The target was a YCII-related domain-containing protein from Fonsecaea.

Target sequence: MATAPPQKSEWLIVVHDLPDTADRRRELLPKHGEDRKNDPAGFWVFGGALLDEPALAGKPISMTGSCMLAYAESKEEILERLERDVLVTGKVWDWEKLQVYPFWRPARPSI

Starting nanobody (VHH), numbered sequentially rather than by an antibody scheme: EVQLVESGGGLVQAGGSLRLSCVASGITLEGSLTAWYRQPPGNERDWVATIYEGSTQYADSVKGRFTVSRDNAKNTLYLQMNSLEPEDTATYYCWDNVESIWGQGTLVTVSS

Predicted starting complex, target first:
């Protein structure tokens, strides 16, 4: 029986850092960014850091996790990529509490 | 072409000061997370300071002595280093999160 071609959809990823990992996150962040550049084009729709407080001028920034939107065929594809991320292998992301949700975005209104 | 170019390193006596510059081309530093790292001789690269949205953070070893800043009109990141100690001897690199790129580095040597 022929299978349909695989289809991609968007997936929302939320993960918090393990306790006391801020220094390790800072040391690993450049490698994490470099690896993201080498991922397949279009796989990462966006990504950013979770903060404990809004970013305001003159105040320290404390990153407490990450949020990403990926364009992928399945949850399994997402998990395979994330488990080899330096933030997982370096014990920054709390892998056991990783959240991955199928996600749908309405078009953004423009003015 | 995207490029970061550090300058301002050199030999300085303990207790002295230096200001490092990192000039960016091909990217705009305003609105980006940018940072200074350093690599002491024979050691791994360590985080020094970060600036994002006007917020700054520093490694404990440099707090109160180093100041990171950015001149958006010149598209330039700065690291003002005061009260330098021999342990600050390293090659200093700037890094930009948007393109995830490094500069070539500038050597700072602090003599006793």
């Amino acid at each position: 029986m022929a299978t349909a071609p695989p289809q991609k959809s968007e997936w929302l990823i939320v993960v918090h850092d393990l306790p006391d990992t801020a220094d390790r996150r800072r040391e690993l962040l450049p490698k994490h960014g470099e690896d993201r550049k080498n991922d397949p084009a279009g796989f990462w729709v966006f990504g950013g850091a979770l903060l404990d407080e809004p970013a305001l001028a003159g105040k320290p920034i404390s990153m407490t996790g990450s949020c990403m939107l990926a364009y992928a065929e399945s949850k399994e594809e997402i998990l395979e990529r994330l488990e080899r991320d330096v933030l997982v292998t370096g014990k920054v992301w709390d892998w056991e509490k990783l959240q991955v949700y199928p996600f749908w975005r309405p078009a953004r209104p423009s003015i | 072409e995207v490029q970061l170019v550090e300058s301002g390193g050199g030999l300085v006596q303990a207790g002295g000061s230096l200001r490092l510059s990192c000039v960016a081309s091909g990217i705009t530093l305003e609105g980006s997370l940018t940072a200074w790292y350093r690599q002491p001789p024979g050691n791994e690269r360590d985080w020094v300071a970060t600036i994002y949205e006007g917020s700054t953070q520093y490694a404990d070893s440099v707090k109160g002595r180093f100041t990171v800043s950015r001149d958006n009109a010149k598209n330039t990141l700065y690291l003002q280093m005061n009260s330098l100690e021999p342990e600050d001897t390293a090659t200093y690199y700037c890094w930009d999160n948007v393109e995830s790129i490094w500069g070539q580095g500038t050597l700072v040597t602090v003599s006793s």

Binding was never measured; every structure and effect described here is a computed prediction.

## Variant 1: Ser55Met

Predicted binding with Ser55Met worsened sharply. In the starting design, Ser55 in the binder's CDR2 hydrogen-bonded to the backbone of target Leu56 and Lys59, whereas the variant could not be docked with confidence. Methionine has no equivalent of the serine hydroxyl, so losing those bonds was a likely cause.

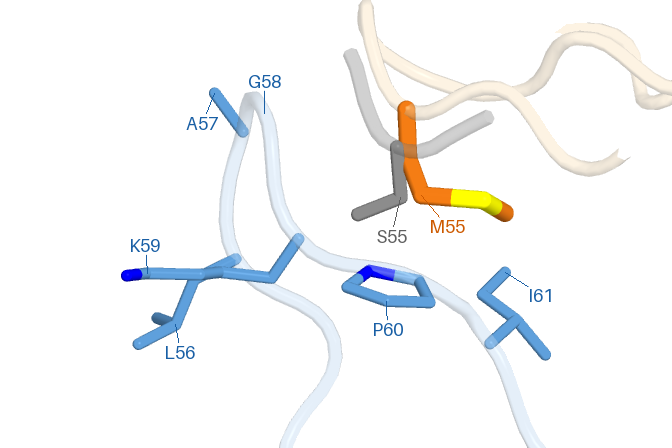
Ser55Met beside target residues Leu56 to Ile61, with the old side chain gray, the new one orange and the target blue. Dashes in these pictures mark polar contacts in a single prediction; the description keeps to bonds found in a majority of the models.

## Variant 2: Leu33Gly/Glu53Leu/Ser100Gly

The Leu33Gly/Glu53Leu/Ser100Gly variant was predicted to bind far less tightly than the working design, still the starting sequence. No reliable binding position emerged. Leu33 in CDR1 had grazed target Met63, and Glu53 in CDR2 had grazed target Leu56 and Ala57. Ser100 in CDR3 had done more, hydrogen-bonding to the backbone of target Pro30 and Glu34 and lying against Gly33 and Lys37. Glycine removes that hydroxyl and loosens a loop, but the changes could not be judged separately.

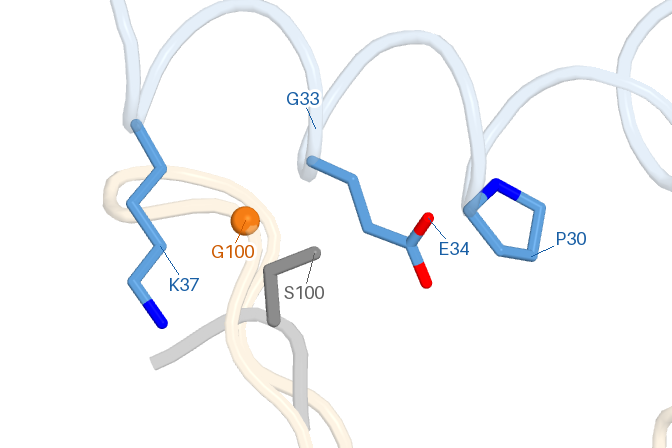
Ser100Gly with target Pro30, Gly33, Glu34 and Lys37.

## Variant 3: Ser55Arg

Ser55Arg was expected to weaken binding. Arginine kept the hydrogen bonds to the backbone of target Leu56 and Lys59 and added packing along that loop, from Ala55 to Ile61. Its hydrogen-bonding ability may explain why it fared less badly than methionine, while its length, or its positive charge near target Lys59, may have outweighed the added contact.

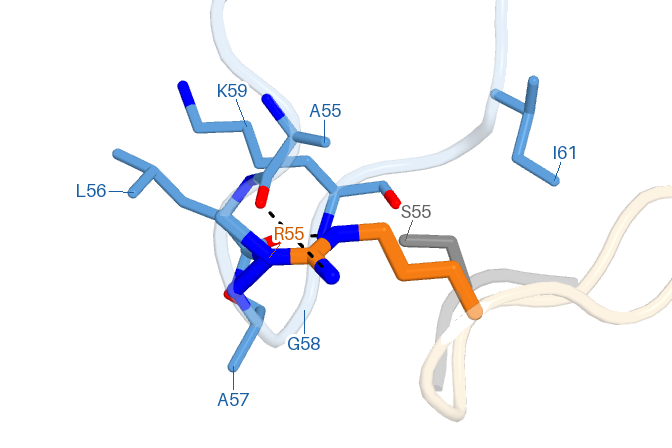
Ser55Arg with target residues Ala55 to Lys59 and Ile61.

## Variant 4: Leu33Ile/Glu99Gln/Ser100Asp

Modelled affinity for Leu33Ile/Glu99Gln/Ser100Asp was badly compromised, and the complex became too uncertain to interpret. Leu33 had only brushed target Met63, while Glu99 and Ser100 had both hydrogen-bonded through their backbones to target Lys37. Aspartate at 100 could not donate the serine's side-chain hydrogen bonds and would have brought negative charge close to target Glu34, though the other changes may also have contributed.

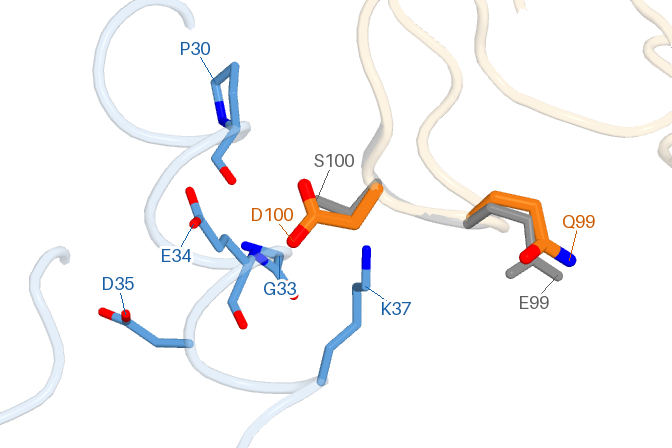
Ser100Asp and Glu99Gln laid onto the earlier design's pose, with target Pro30, Gly33, Glu34, Asp35 and Lys37.

## Variant 5: Gln57Leu

In silico, the Gln57Leu variant's affinity declined relative to the working design. Both side chains at this CDR2 position rested against target Pro60 and Ile61, but only glutamine hydrogen-bonded to the Ile61 backbone. Despite its hydrophobic neighbours, the position appeared to need a polar tip.

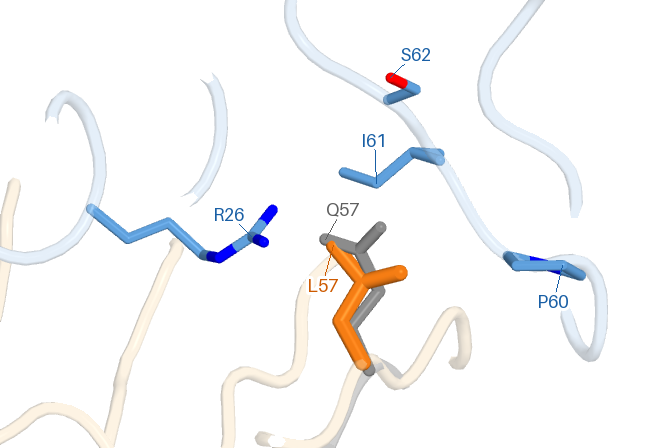
Gln57Leu with target Arg26, Pro60, Ile61 and Ser62.

## Variant 6: Tyr52Ile

The predicted change in binding for Tyr52Ile was an increase, and this variant became the working design. Tyr52 in CDR2 had touched target Ala55 and Ile61; isoleucine kept only the Ile61 contact. Elsewhere, the backbone of binder Asn97 gained a hydrogen bond to target Arg36. A compact hydrophobic side chain may have fitted Ile61 better than the ring did, letting the nanobody settle differently.

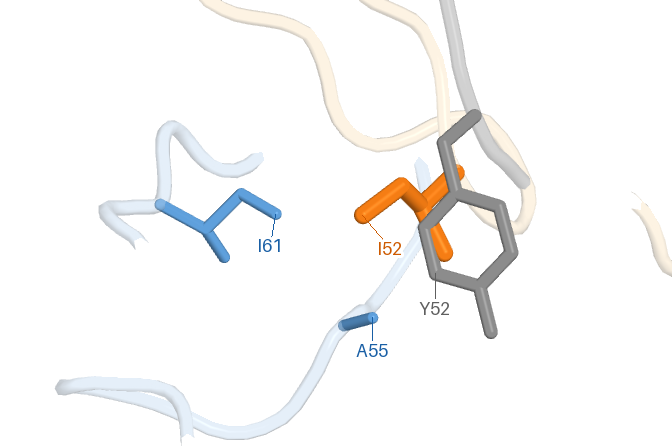
Tyr52Ile with target Ala55 and Ile61.

## Variant 7: Glu53Thr/Ser55Ile/Glu99Asp

Computed binding with Glu53Thr/Ser55Ile/Glu99Asp fell steeply. Threonine at 53 gave up the glutamate's contact with target Ala55. Isoleucine at 55 lay against target Ala55 and Ile61 but lacked the serine's hydrogen bond to the Lys59 backbone, while Asp99 kept the backbone bond to target Lys37. The binder also lost Ile52's contact with Ile61 and Asn97's bond to Arg36, which pointed to a wider shift in the fit.

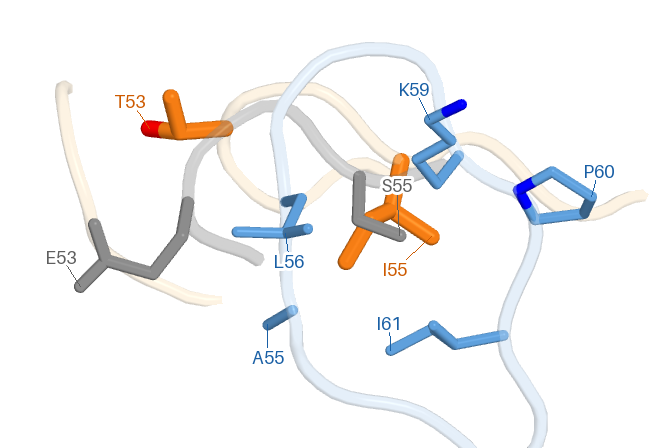
Ser55Ile and Glu53Thr with target Ala55, Leu56, Lys59, Pro60 and Ile61.

## Variant 8: Asn97Thr/Ser100Thr/Ile101Leu

The Asn97Thr/Ser100Thr/Ile101Leu variant was modelled as binding less tightly than the working design. All three changes lay in CDR3. Thr97 only skimmed target Arg36, losing the hydrogen bond to it, and Leu101 lost the isoleucine's faint contact with target Lys37. Thr100 covered more of the target helix but no longer bonded to the Glu34 backbone. Extra packing apparently did not repay the lost hydrogen bonds.

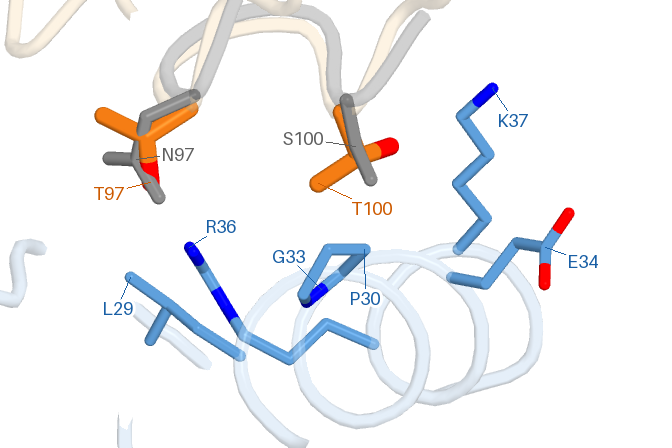
Ser100Thr and Asn97Thr with target Leu29, Pro30, Gly33, Glu34, Arg36 and Lys37.

## Variant 9: Asn97Trp

Asn97Trp was expected to improve binding, and it joined Tyr52Ile in the working design. In place of the backbone hydrogen bond to target Arg36, the tryptophan lay across target Leu29, His32 and Gly33. Glycine leaves room on a helix face for a broad ring, and burying that surface probably outweighed both the Arg36 bond and the bond from binder Ser100 to target Glu34, which also disappeared.

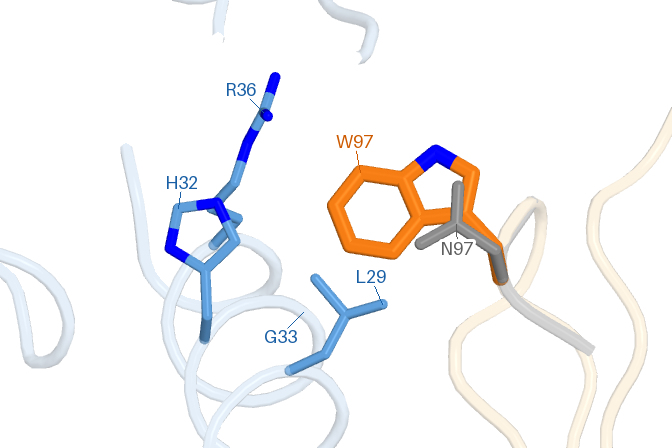
Asn97Trp with target Leu29, His32, Gly33 and Arg36.

## Variant 10: Ser55Ala/Trp95Leu/Ser100Thr

Predicted affinity for Ser55Ala/Trp95Leu/Ser100Thr was reduced. Alanine at 55 traded the hydrogen bond to the target Lys59 backbone for contact with target Ala55 and Ile61. Trp95 in CDR3 had covered target Leu29 and Pro30, but leucine reached only Pro30. Thr100 kept the serine's bonds to target Gly33 and Lys37 and also touched Glu34.

CDR2 rearranged as well. Binder Thr56 paired with the backbone of target Lys59 and Ile61, and binder Gln57 moved its hydrogen bond from Ile61 to Ser62. The smaller side chain at 95 and the missing hydroxyl at 55 were both plausible costs.

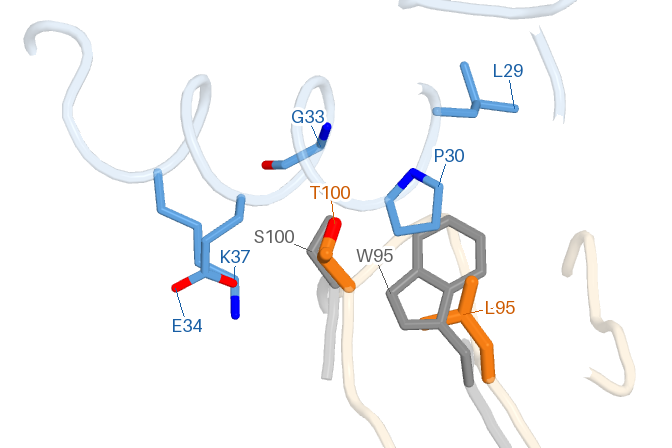
Ser100Thr and Trp95Leu with target Leu29, Pro30, Gly33, Glu34 and Lys37.

## Variant 11: Trp97Ile

In silico, the Trp97Ile variant's affinity dropped below that of the working design. Isoleucine still met target Leu29 but not His32 or Gly33. Binder Ser100 regained its bond to the target Glu34 backbone, while binder Gln57 stopped packing against Ile61. This suggested that the breadth of the ring mattered, beyond hydrophobicity alone.

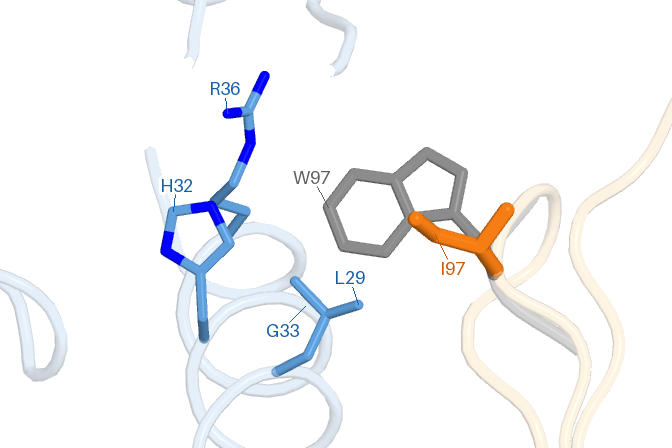
Trp97Ile with target Leu29, His32, Gly33 and Arg36.

## Variant 12: Thr34Asn/Ser55Asp/Ile101Val

The computed effect of Thr34Asn/Ser55Asp/Ile101Val was stronger binding, and all three changes entered the working design. Position 34 in CDR1 made no lasting target contact before or after, and Val101 lost the isoleucine's light touch on target Lys37. Where Ser55 had bonded to the backbone of target Lys59, aspartate bonded to that of Ile61 and nestled against Pro60 and Ile61.

Binder Glu53 moved onto target Ile61, leaving Ala55 and a backbone bond with Ala57, and binder Leu33 stopped packing against target Met63. A short carboxylate is well suited to accepting a backbone hydrogen bond, so Asp55 offered the most visible explanation, but it was never tested alone.

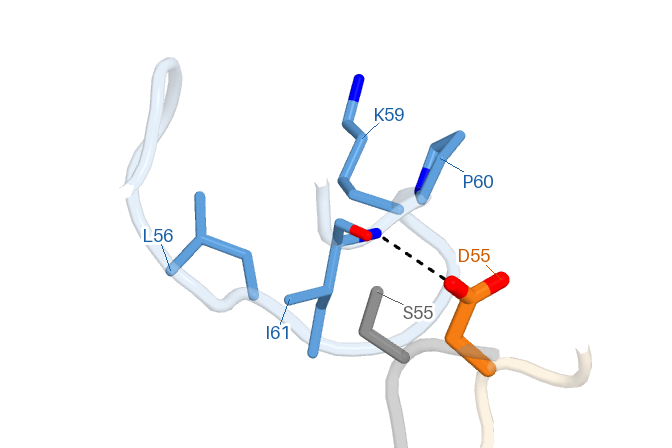
Ser55Asp with target Leu56, Lys59, Pro60 and Ile61.

## Variant 13: Ile52Thr

Modelled binding with Ile52Thr worsened greatly. Threonine still touched target Ile61, but binder Glu53 and Asp55 no longer packed against it. Threonine is branched like isoleucine but smaller and polar, so hydrophobic bulk at 52 probably helped hold CDR2 around Ile61.

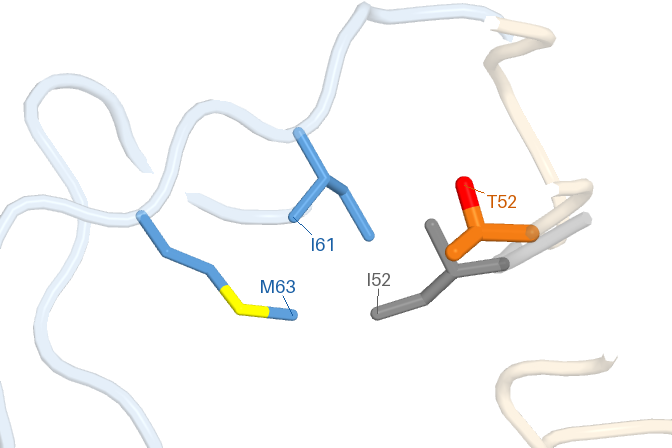
Ile52Thr with target Ile61 and Met63.

## Variant 14: Glu53Trp

The Glu53Trp variant was predicted to hold the target less tightly than the working design. Glutamate had rested against target Ile61, whereas tryptophan lay against target Ala55. The large ring seemingly could not take the glutamate's place in the cluster around Ile61.

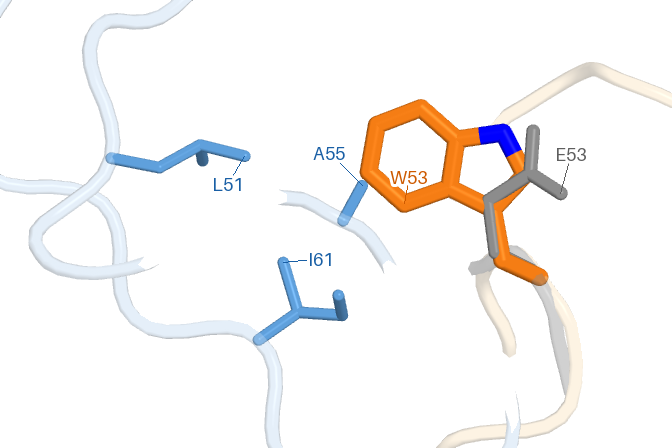
Glu53Trp with target Leu51, Ala55 and Ile61.

## Variant 15: Trp95Pro

Trp95Pro was expected to weaken binding severely. The tryptophan had covered target Leu29 and Pro30, and without it no dependable complex was obtained. Proline offers much less surface and may also have distorted the backbone at the base of CDR3.

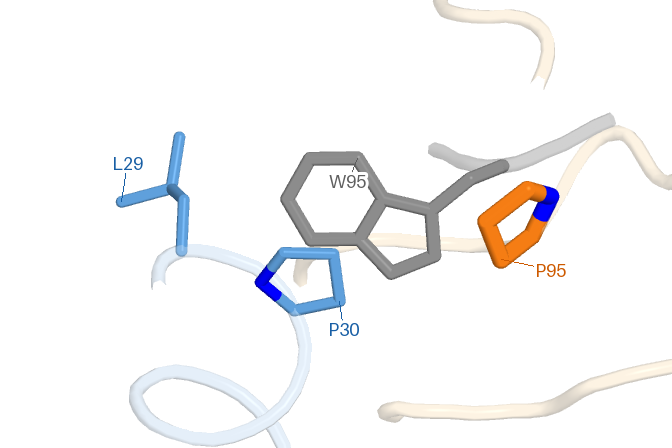
Trp95Pro laid onto the earlier design's pose, with target Leu29 and Pro30.

## Variant 16: Trp95Met

Computed affinity for Trp95Met was heavily compromised, again with no trustworthy placement on the target. Methionine is hydrophobic and easy on the backbone, so proline's geometry was unlikely to be the whole story at this position. Together with the leucine variant, the results suggested that target Leu29 and Pro30 needed a large, flat ring.

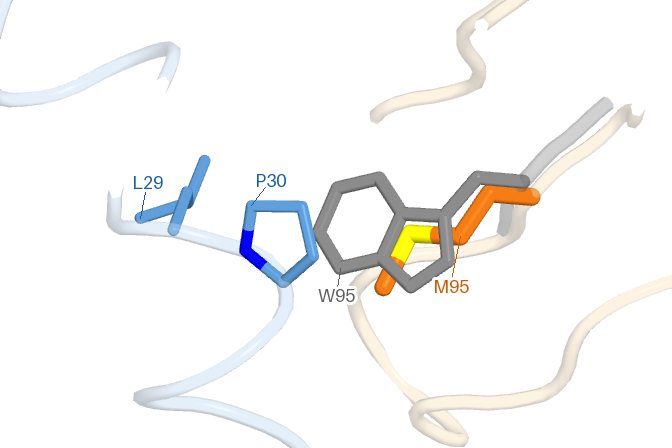
Trp95Met with target Leu29 and Pro30.

## Variant 17: Ile52Tyr

In silico, the Ile52Tyr variant's affinity declined steeply relative to the working design. The restored tyrosine still reached target Ile61, but binder Glu53 and Asp55 lost their packing there, and Asp55 gained contact with target Lys59. As threonine had disrupted the same cluster, position 52 appeared to need a side chain that was both compact and fully hydrophobic.

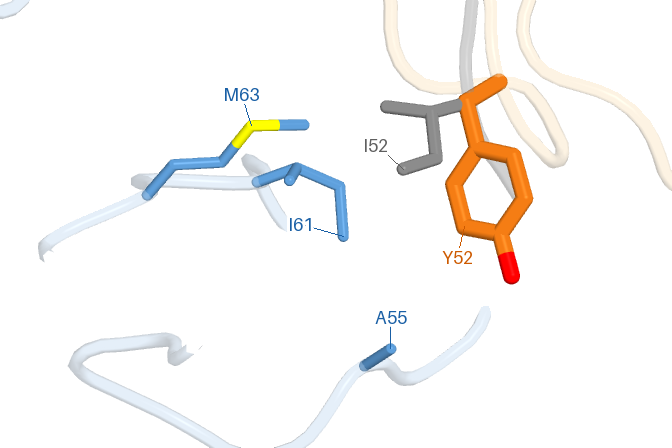
Ile52Tyr with target Ala55, Ile61 and Met63.

## Variant 18: Leu33Ala

The predicted change in binding for Leu33Ala was a large decrease, and the variant's position on the target was unresolved. Leu33 had only grazed target Met63, so direct contact did not explain the loss. The leucine may have supported the neighbouring binder loops, which would also fit the earlier variants carrying glycine or isoleucine there.

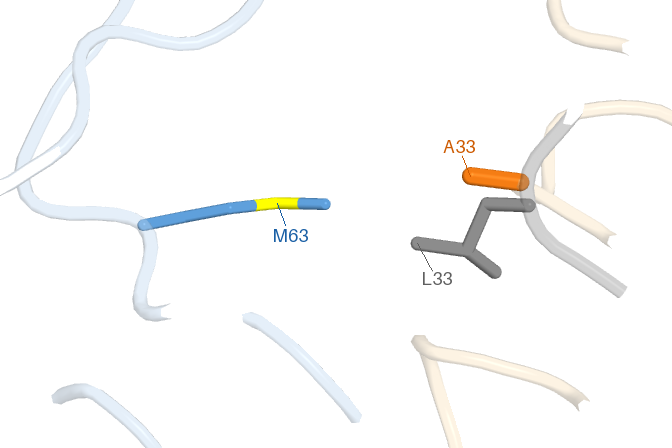
Leu33Ala with target Met63.

## The final design

The best design was variant 12, which carried Thr34Asn/Tyr52Ile/Ser55Asp/Asn97Trp/Ile101Val. It was predicted to bind far better than the starting nanobody, with a confidently modelled interface.

Final sequence: EVQLVESGGGLVQAGGSLRLSCVASGITLEGSLNAWYRQPPGNERDWVATIIEGDTQYADSVKGRFTVSRDNAKNTLYLQMNSLEPEDTATYYCWDWVESVWGQGTLVTVSS

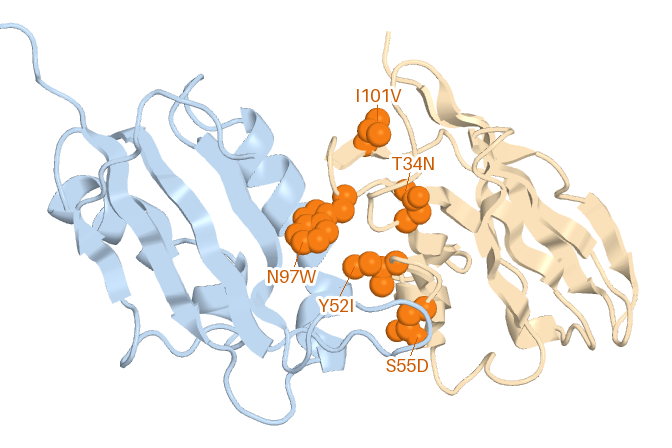
The whole final complex, with the target pale blue, the binder pale orange and the side chains that differ from the start as orange spheres.

## What the target wants from a binder

The predictions favored a binder that gripped both the target's helical stretch from Arg26 to Lys37 and its loop around Pro60 and Ile61. On the helix, they favored aromatic cover, with binder Trp95 over Leu29 and Pro30. Framework Tyr37 and Trp102 also met Pro30, and Trp47 met Arg26, though none of these was varied. Binder Glu99 and Ser100 bonded through their backbones to target Lys37, with the small serine fitting against Gly33. Tryptophan was preferred at 97, although its partners shifted from the helix to target Ala49 and Met63 in the final model.

At the loop, the predictions favored compact, hydrophobic Ile52 against target Ile61, with Glu53 alongside. They also favored polar side chains able to bond to the target backbone: a short one at 55, aspartate in the best design, and glutamine at 57, which also reached target Arg26.

They disfavored smaller residues at 95 or 97, tyrosine or threonine at 52, tryptophan at 53, long or nonpolar side chains at 55, and leucine at 57. Leu33 was best kept despite its slight contact. Every replacement of Ser100 also fared worse, but always in combination with other changes.